The starting design is a nanobody that rests its CDR2 and CDR3 loops against a helix of its target, Holliday junction resolvase. All structures and outcomes described here come from computation, and none has been measured in an experiment. Residues are numbered sequentially along each chain, not by an antibody scheme.

Target sequence: MKLIIQGELPDLNKIINVSKRHYMEYRNLKKEYTDLVTWLAKGKGKFSKIDLDITWYCKNKRKDKDNIAVGIKFILDGLVEAKVIKNDGWKEVNNFKHIFKVDKDNPRIEVEITEVTE

Starting nanobody: QVQLQESGGGLVQPGGSLRLSCAASGFTLSKYAMSWVRQAPEKGLEWVSTILLYIPAAYYKDSVKGRFTVSRDNAKNTLYLQMNSLKPEDAAQYYCARIGPGGNIFDAGGFDLRGQGTQVTVSS

The predicted pose of the binder on its target:
Amino acid sequence: MKLIIQGELPDLNKIINVSKRHYMEYRNLKKEYTDLVTWLAKGKGKFSKIDLDITWYCKNKRKDKDNIAVGIKFILDGLVEAKVIKNDGWKEVNNFKHIFKVDKDNPRIEVEITEVTE
Amino acid sequence: QVQLQESGGGLVQPGGSLRLSCAASGFTLSKYAMSWVRQAPEKGLEWVSTILLYIPAAYYKDSVKGRFTVSRDNAKNTLYLQMNSLKPEDAAQYYCARIGPGGNIFDAGGFDLRGQGTQVTVSS
Repeated sequence: MKLIIQGELPDLNKIINVSKRHYMEYRNLKKEYTDLVTWLAKGKGKFSKIDLDITWYCKNKRKDKDNIAVGIKFILDGLVEAKVIKNDGWKEVNNFKHIFKVDKDNPRIEVEITEVTE
Repeated sequence: QVQLQESGGGLVQPGGSLRLSCAASGFTLSKYAMSWVRQAPEKGLEWVSTILLYIPAAYYKDSVKGRFTVSRDNAKNTLYLQMNSLKPEDAAQYYCARIGPGGNIFDAGGFDLRGQGTQVTVSS
């Protein structure tokens, strides 16, 4: 199963800055991004346990990788809301891997989801 | 006090174009995610397009993607839907809608404010 999220997800600095302005702005931002991932993932499958391989195609190298990677929160929340997984705990999420690349003309996040069988 | 007013509907032939307008009053349109939804006879509300607040992008129902473009003019406090290559299937009452807290931004059930709509008729 593969998802492609066009553009960017919020990094840690964006989350902090929006939260400092007003709590409701963060709640609304989180809902927009979660709903996008939910919409992209709806009907794509249902799994008990998964691995995620996430490739971040960044516009440039200005953001630190660890700040970018917090965007996985919106990916996991959206997968739960779309019922691809029941929850995002240890039972449902085995491992994830982050790969960072640059694609100035087509920034995006590619998420490869693989079911983990016994 | 708080209102949305749609306009720009009418009769067109298949393949024609229309531009719908949605004027907002009593609130600042650029502070909300906004949708276009439509209703054909004997059908429920159907989601058409959403322009988001935090994500700098617009999204479309698959059947209108590439033909319809949503936009907003913040100076005029107005939302637009440019509809090109219109098909008989597009005939409906079109509404603009403001997405409320907790609303689903990719379906027709998530709004807390809707206009009275404007009719689009497509006939050969």

Target Glu32 is the hub of the site: it forms hydrogen bonds with the backbone of binder Leu53, Tyr54 and Ile55, while binder Leu52 lies against it. Farther along the helix, target Leu36 and Trp39 offer a hydrophobic surface to binder Tyr59 and Phe106. Each mutant is made from, and compared with, the current lead, meaning the best design so far.

With phenylalanine in place of binder Tyr54, predicted affinity falls. The ring still covers target Asn28, Leu29 and Glu32 and now reaches Tyr33, but contact with Glu25 is gone. The missing hydroxyl, which bonded to the backbone of that glutamate, is a likely cause.

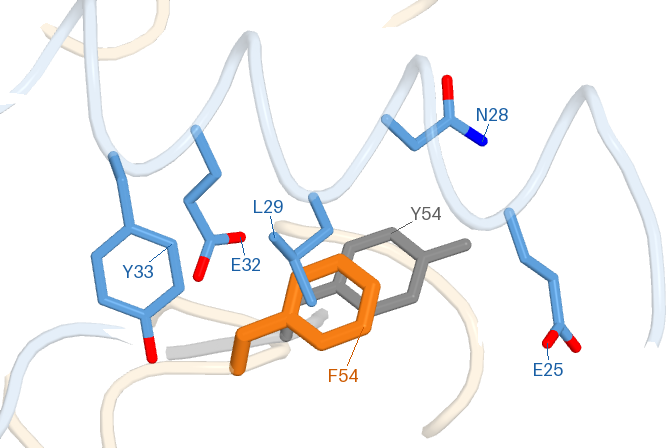
Phenylalanine (orange) in place of Tyr54 (gray), with target Glu25, Asn28, Leu29, Glu32 and Tyr33 in blue. In every panel, a dashed line is a polar contact in that particular model; the text counts only contacts that most of the models share.

Phenylalanine in place of binder Leu52, together with arginine in place of Tyr54, sends computed binding down. Phe52 adds a contact with target Leu36, but Arg54 loses the hold on target Glu25, and binder Ile105 slips off Glu32. This mutant alone cannot divide the blame between its mutations.

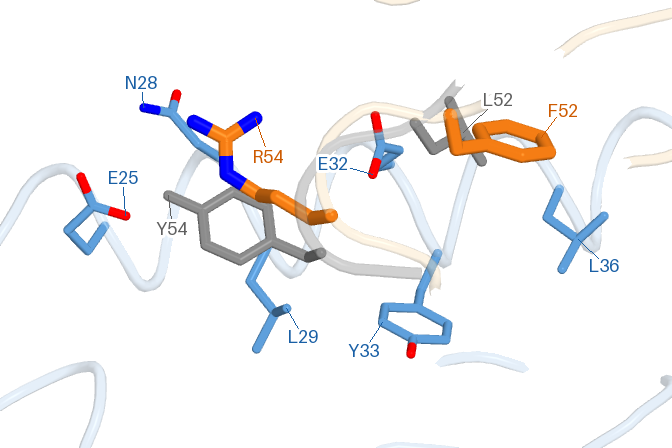
Arginine in place of Tyr54 and phenylalanine in place of Leu52, near target Glu25, Glu32 and Leu36.

A binder with valine in place of Tyr54 and serine in place of Phe106 is far less likely to bind, by the model. No reliable placement on the target emerges. Both loops give up an aromatic ring, and the small replacements probably cover too little of the helix.

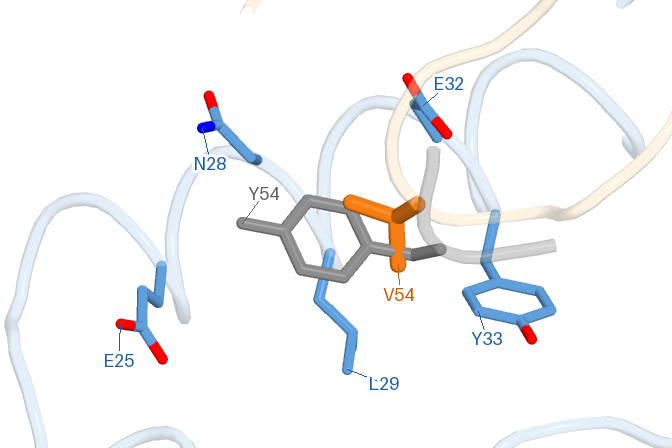
Valine in place of Tyr54, with target Glu25, Asn28, Leu29, Glu32 and Tyr33.

Valine in place of the binder's own Leu29 leaves predicted affinity about level. Neither side chain at this CDR1 position keeps in touch with the target, and the mutation is not retained.

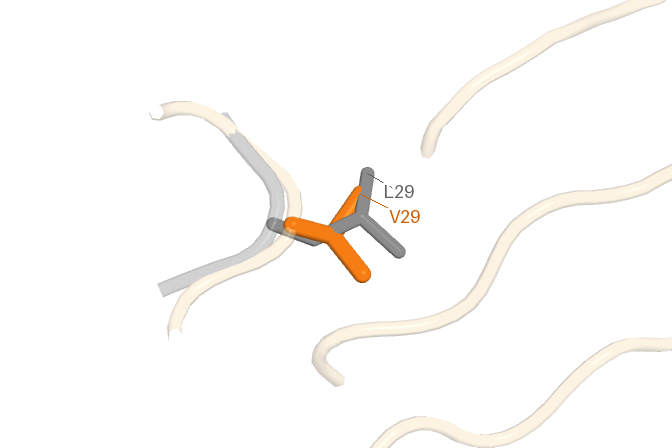
Valine in place of binder Leu29, with no target residue near enough to draw.

When tryptophan stands in place of binder Tyr59, computed binding goes down. Both rings meet target Leu36 and Trp39, so the contacts do not explain the loss. The bulkier indole may simply fit this surface less well.

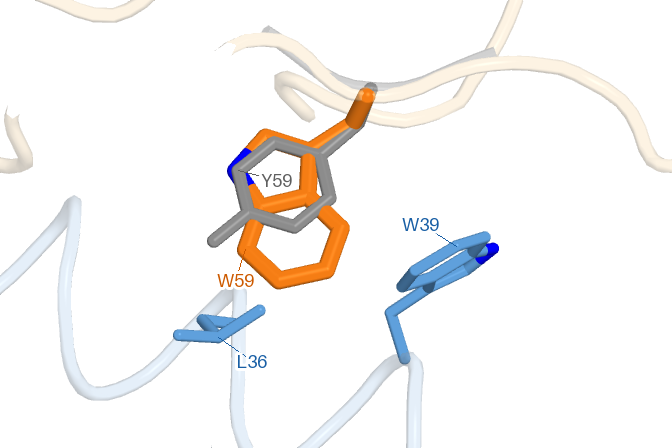
Tryptophan in place of Tyr59, beside target Leu36 and Trp39.

Serine in place of binder Thr28 and alanine in place of Gly100 make little difference to computed binding. Neither position engages the target steadily. Elsewhere the binder gains contacts with target Tyr33 and Gln6 and loses a hydrogen bond to Lys31. The starting design remains the current lead.

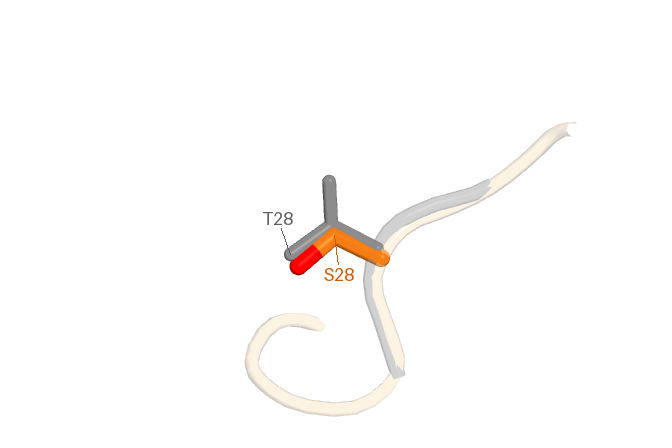
Serine in place of Thr28, with the old binder laid onto the new pose and no target residue nearby.

Predicted affinity falls sharply with isoleucine in place of binder Phe106. The phenyl ring lay across target Asp35, Leu36 and Trp39, and without it the model cannot settle on a pose. Hydrophobicity alone appears insufficient here, perhaps because a short, branched chain cannot reproduce a broad, flat face.

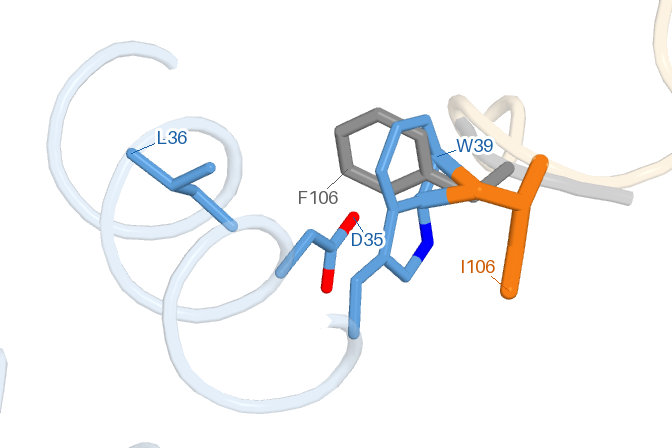
Isoleucine in place of Phe106, with target Asp35, Leu36 and Trp39.

Pairing phenylalanine in place of Tyr54 with histidine in place of Gly103 makes the nanobody less likely to bind, by the model. His103 keeps the backbone hydrogen bond to target Lys31, while Phe54 again lets go of Glu25. The result resembles that of Phe54 alone, with no sign of rescue by the histidine.

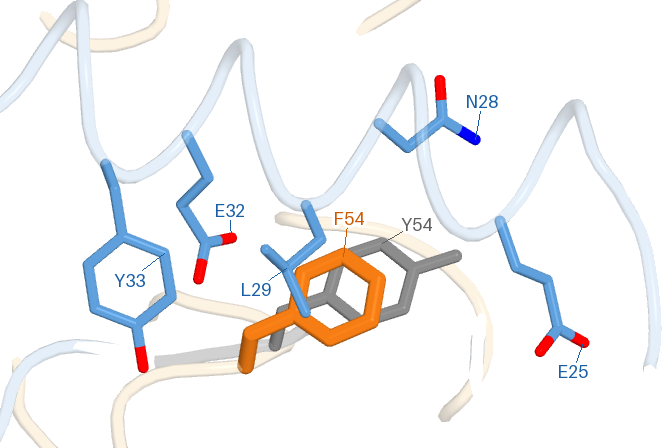
Phenylalanine in place of Tyr54, facing target Glu25, Asn28, Leu29, Glu32 and Tyr33.

With phenylalanine in place of binder Tyr54 and leucine in place of Phe106, computed binding goes down. Phe54 touches target Glu25 this time but cannot bond to it as tyrosine did. Leu106 retains target Trp39 and loses Asp35 and Leu36, so either mutation could contribute.

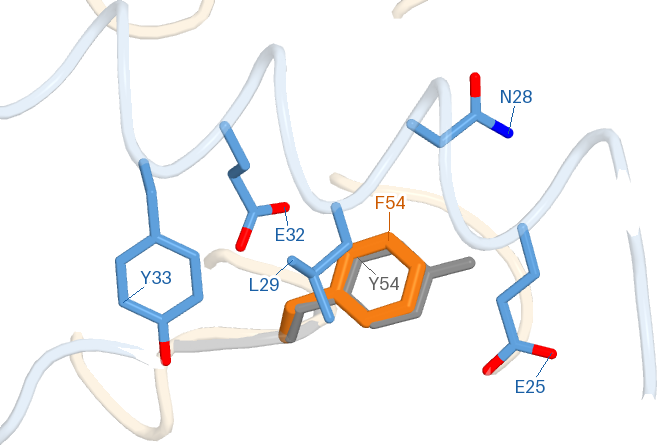
Phenylalanine in place of Tyr54, alongside target Glu25, Asn28, Leu29, Glu32 and Tyr33.

Glutamate in place of binder Tyr59 lowers predicted affinity. It still reaches target Leu36 and Trp39, but a carboxylate is costly to strip of water and is presumably a poor partner for these nonpolar groups. Binder Tyr54 also loses its packing against Glu25.

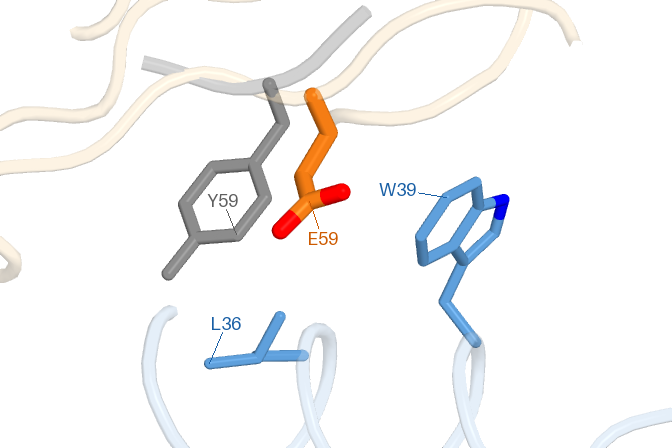
Glutamate in place of Tyr59, next to target Leu36 and Trp39.

With proline in place of binder Ile105, predicted affinity rises. Proline keeps the contact with target Asp35 and gives up Glu32, while binder Tyr59 gains a hydrogen bond to the backbone of target Gln6. That bond has also appeared in mutants that brought no gain, so proline may help mainly by restricting CDR3 to a suitable shape. This mutant becomes the current lead.

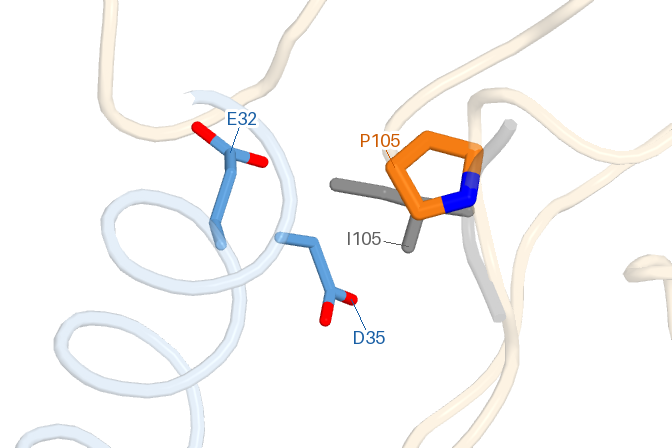
Proline in place of Ile105, with target Glu32 and Asp35.

Lysine in place of binder Leu52 and phenylalanine in place of Ile55 drive computed binding far down. Both original residues lay against target Glu32, with Ile55 also touching Tyr33 and Leu36, but the mutant has no dependable pose. Any attraction between lysine and Glu32 seems unable to offset the disturbance, though the two mutations cannot be judged separately.

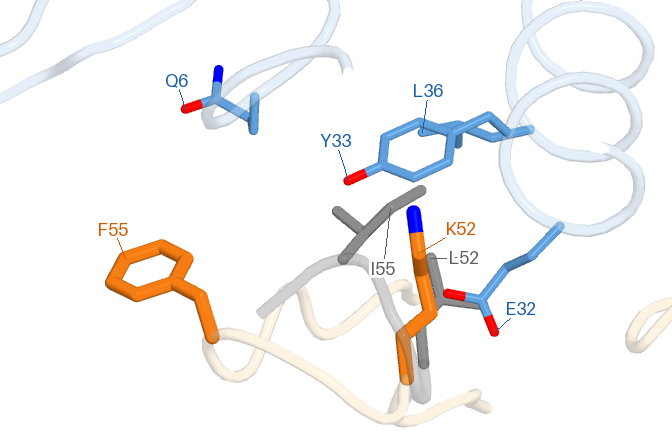
Phenylalanine in place of Ile55 and lysine in place of Leu52, laid onto the earlier pose by target Gln6, Glu32, Tyr33 and Leu36.

Asparagine in place of Leu53, combined with isoleucine in place of Phe106, leaves the nanobody much less likely to bind, by the model. Asn53 preserves the backbone bond to target Glu32, but Ile106 reaches only Trp39. The binder shifts, and its Tyr54 and Ile55 lose part of their grip. Ile106 was already very costly alone and is the likelier cause.

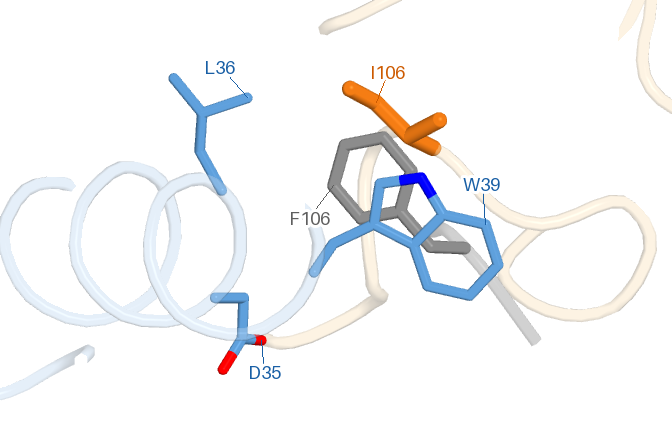
Isoleucine in place of Phe106, near target Asp35, Leu36 and Trp39.

Given phenylalanine in place of binder Leu52 and isoleucine in place of Gly103, computed binding goes up. Phe52 lies against target Glu32 as leucine did, perhaps covering it more fully. Ile103 only grazes target Lys31 and Asp35, without glycine's backbone hydrogen bond. Both mutations join Pro105 in the current lead.

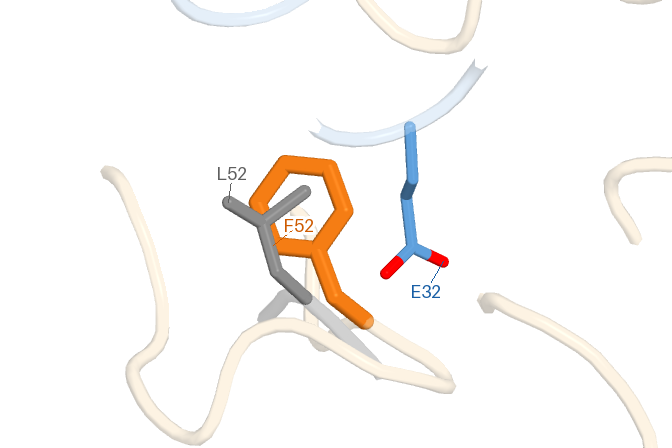
Phenylalanine in place of Leu52, beside target Glu32.

With lysine in place of binder Phe52 and methionine in place of Tyr54, predicted affinity falls steeply. Two rings that flanked target Glu32 become flexible chains, and the model finds no convincing complex. Lysine at 52 has now featured in two large losses, each time with a second mutation.

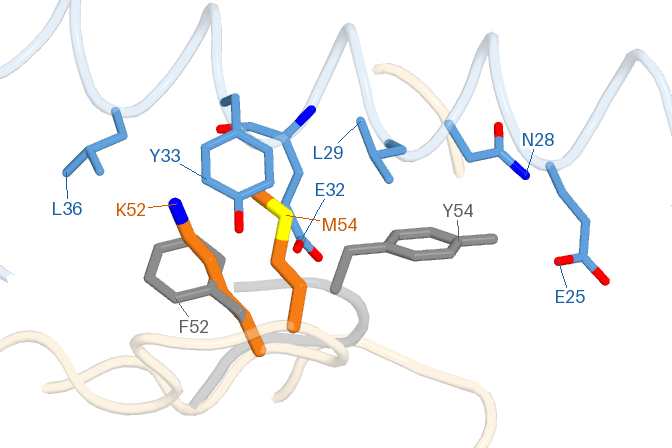
Methionine in place of Tyr54 and lysine in place of Phe52, laid onto the earlier pose near target Asn28, Leu29, Glu32 and Leu36.

Restoring glycine in place of binder Ile103 leaves computed binding essentially unchanged. Either residue only brushes target Lys31 and Asp35, although binder Gly102 now makes a backbone bond to Lys31. The reversion points to Phe52 as the source of the earlier gain, and suggests that Arg54 was the liability when those two were paired. The current lead keeps Ile103.

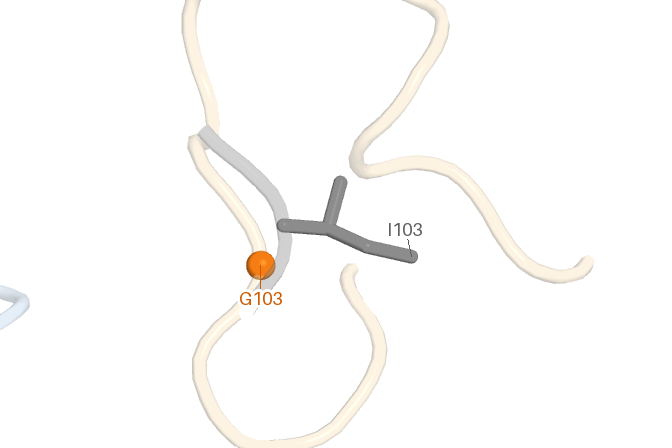
Glycine in place of Ile103, with no target residue close enough to show.

A nanobody carrying tyrosine in place of Leu53 and leucine in place of Tyr54 is far less likely to bind, by the model. Tyr53 adds a hydrogen bond to target Asn28 and packing against Glu32, while Leu54 keeps the partners that Tyr54 has in the current lead. These contacts do not account for so large a loss, and they show that added interactions need not improve a design.

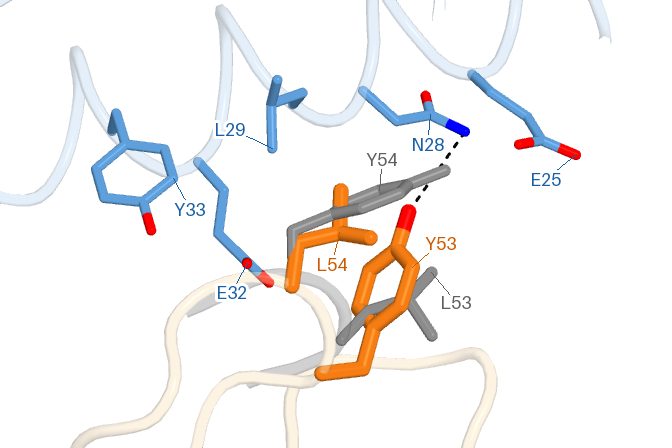
Leucine in place of Tyr54 and tyrosine in place of Leu53, with target Glu25, Asn28, Leu29, Glu32 and Tyr33.

Valine in place of binder Ala33 and glutamate in place of Pro56 raise predicted affinity. Val33, like alanine, only skims target Glu32. Glu56 stays at the edge of target Tyr33 and approaches target Lys59, and binder Tyr54 gains a backbone hydrogen bond to Tyr33. Charge attraction, a freer CDR2 backbone or better support from valine could each contribute. Both mutations are kept.

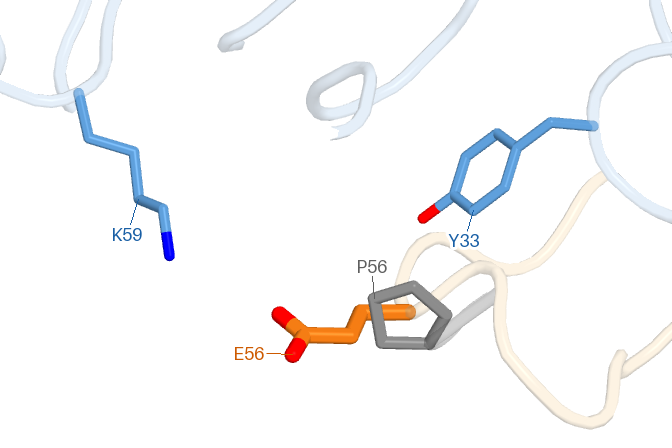
Glutamate in place of Pro56, with target Tyr33 and Lys59.

This mutant is the best design overall. It differs from the start by Val33, Phe52, Glu56, Ile103 and Pro105, its predicted affinity is far higher, and its interface is modelled with confidence.

Final nanobody: QVQLQESGGGLVQPGGSLRLSCAASGFTLSKYVMSWVRQAPEKGLEWVSTIFLYIEAAYYKDSVKGRFTVSRDNAKNTLYLQMNSLKPEDAAQYYCARIGPGINPFDAGGFDLRGQGTQVTVSS

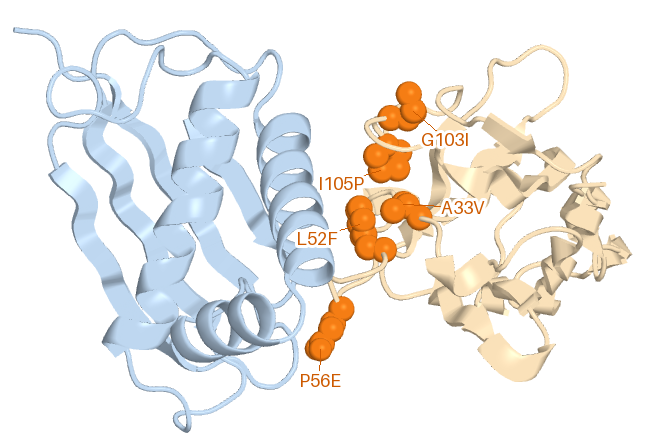
The whole final complex, with the target pale blue, the binder pale orange and the side chains that differ from the start as orange spheres.

The predictions favor a binder that surrounds target Glu32 with backbone hydrogen bonds from positions 53 to 55, supported by phenylalanine at 52, tyrosine at 54 and the nonpolar Ile55. Every mutant lacking Tyr54 fares worse, even once its bond to target Glu25 has disappeared from the current lead, so the ring probably matters as well as the hydroxyl.

Farther along the helix, they favor Phe106 over target Leu36 and Trp39, and proline at 105, which in the final complex joins binder Asn104 against Trp39. Binder Tyr59 spans target Gln6, Leu36 and Leu40, and binder Ala57 and Lys65 also engage Gln6. Position 103 accepts glycine or isoleucine, and Val33 and Glu56 are supported only as a pair. The predictions argue against replacing Tyr54, putting a nonaromatic residue at 106, or using tryptophan or glutamate at 59, and, less certainly, against lysine at 52.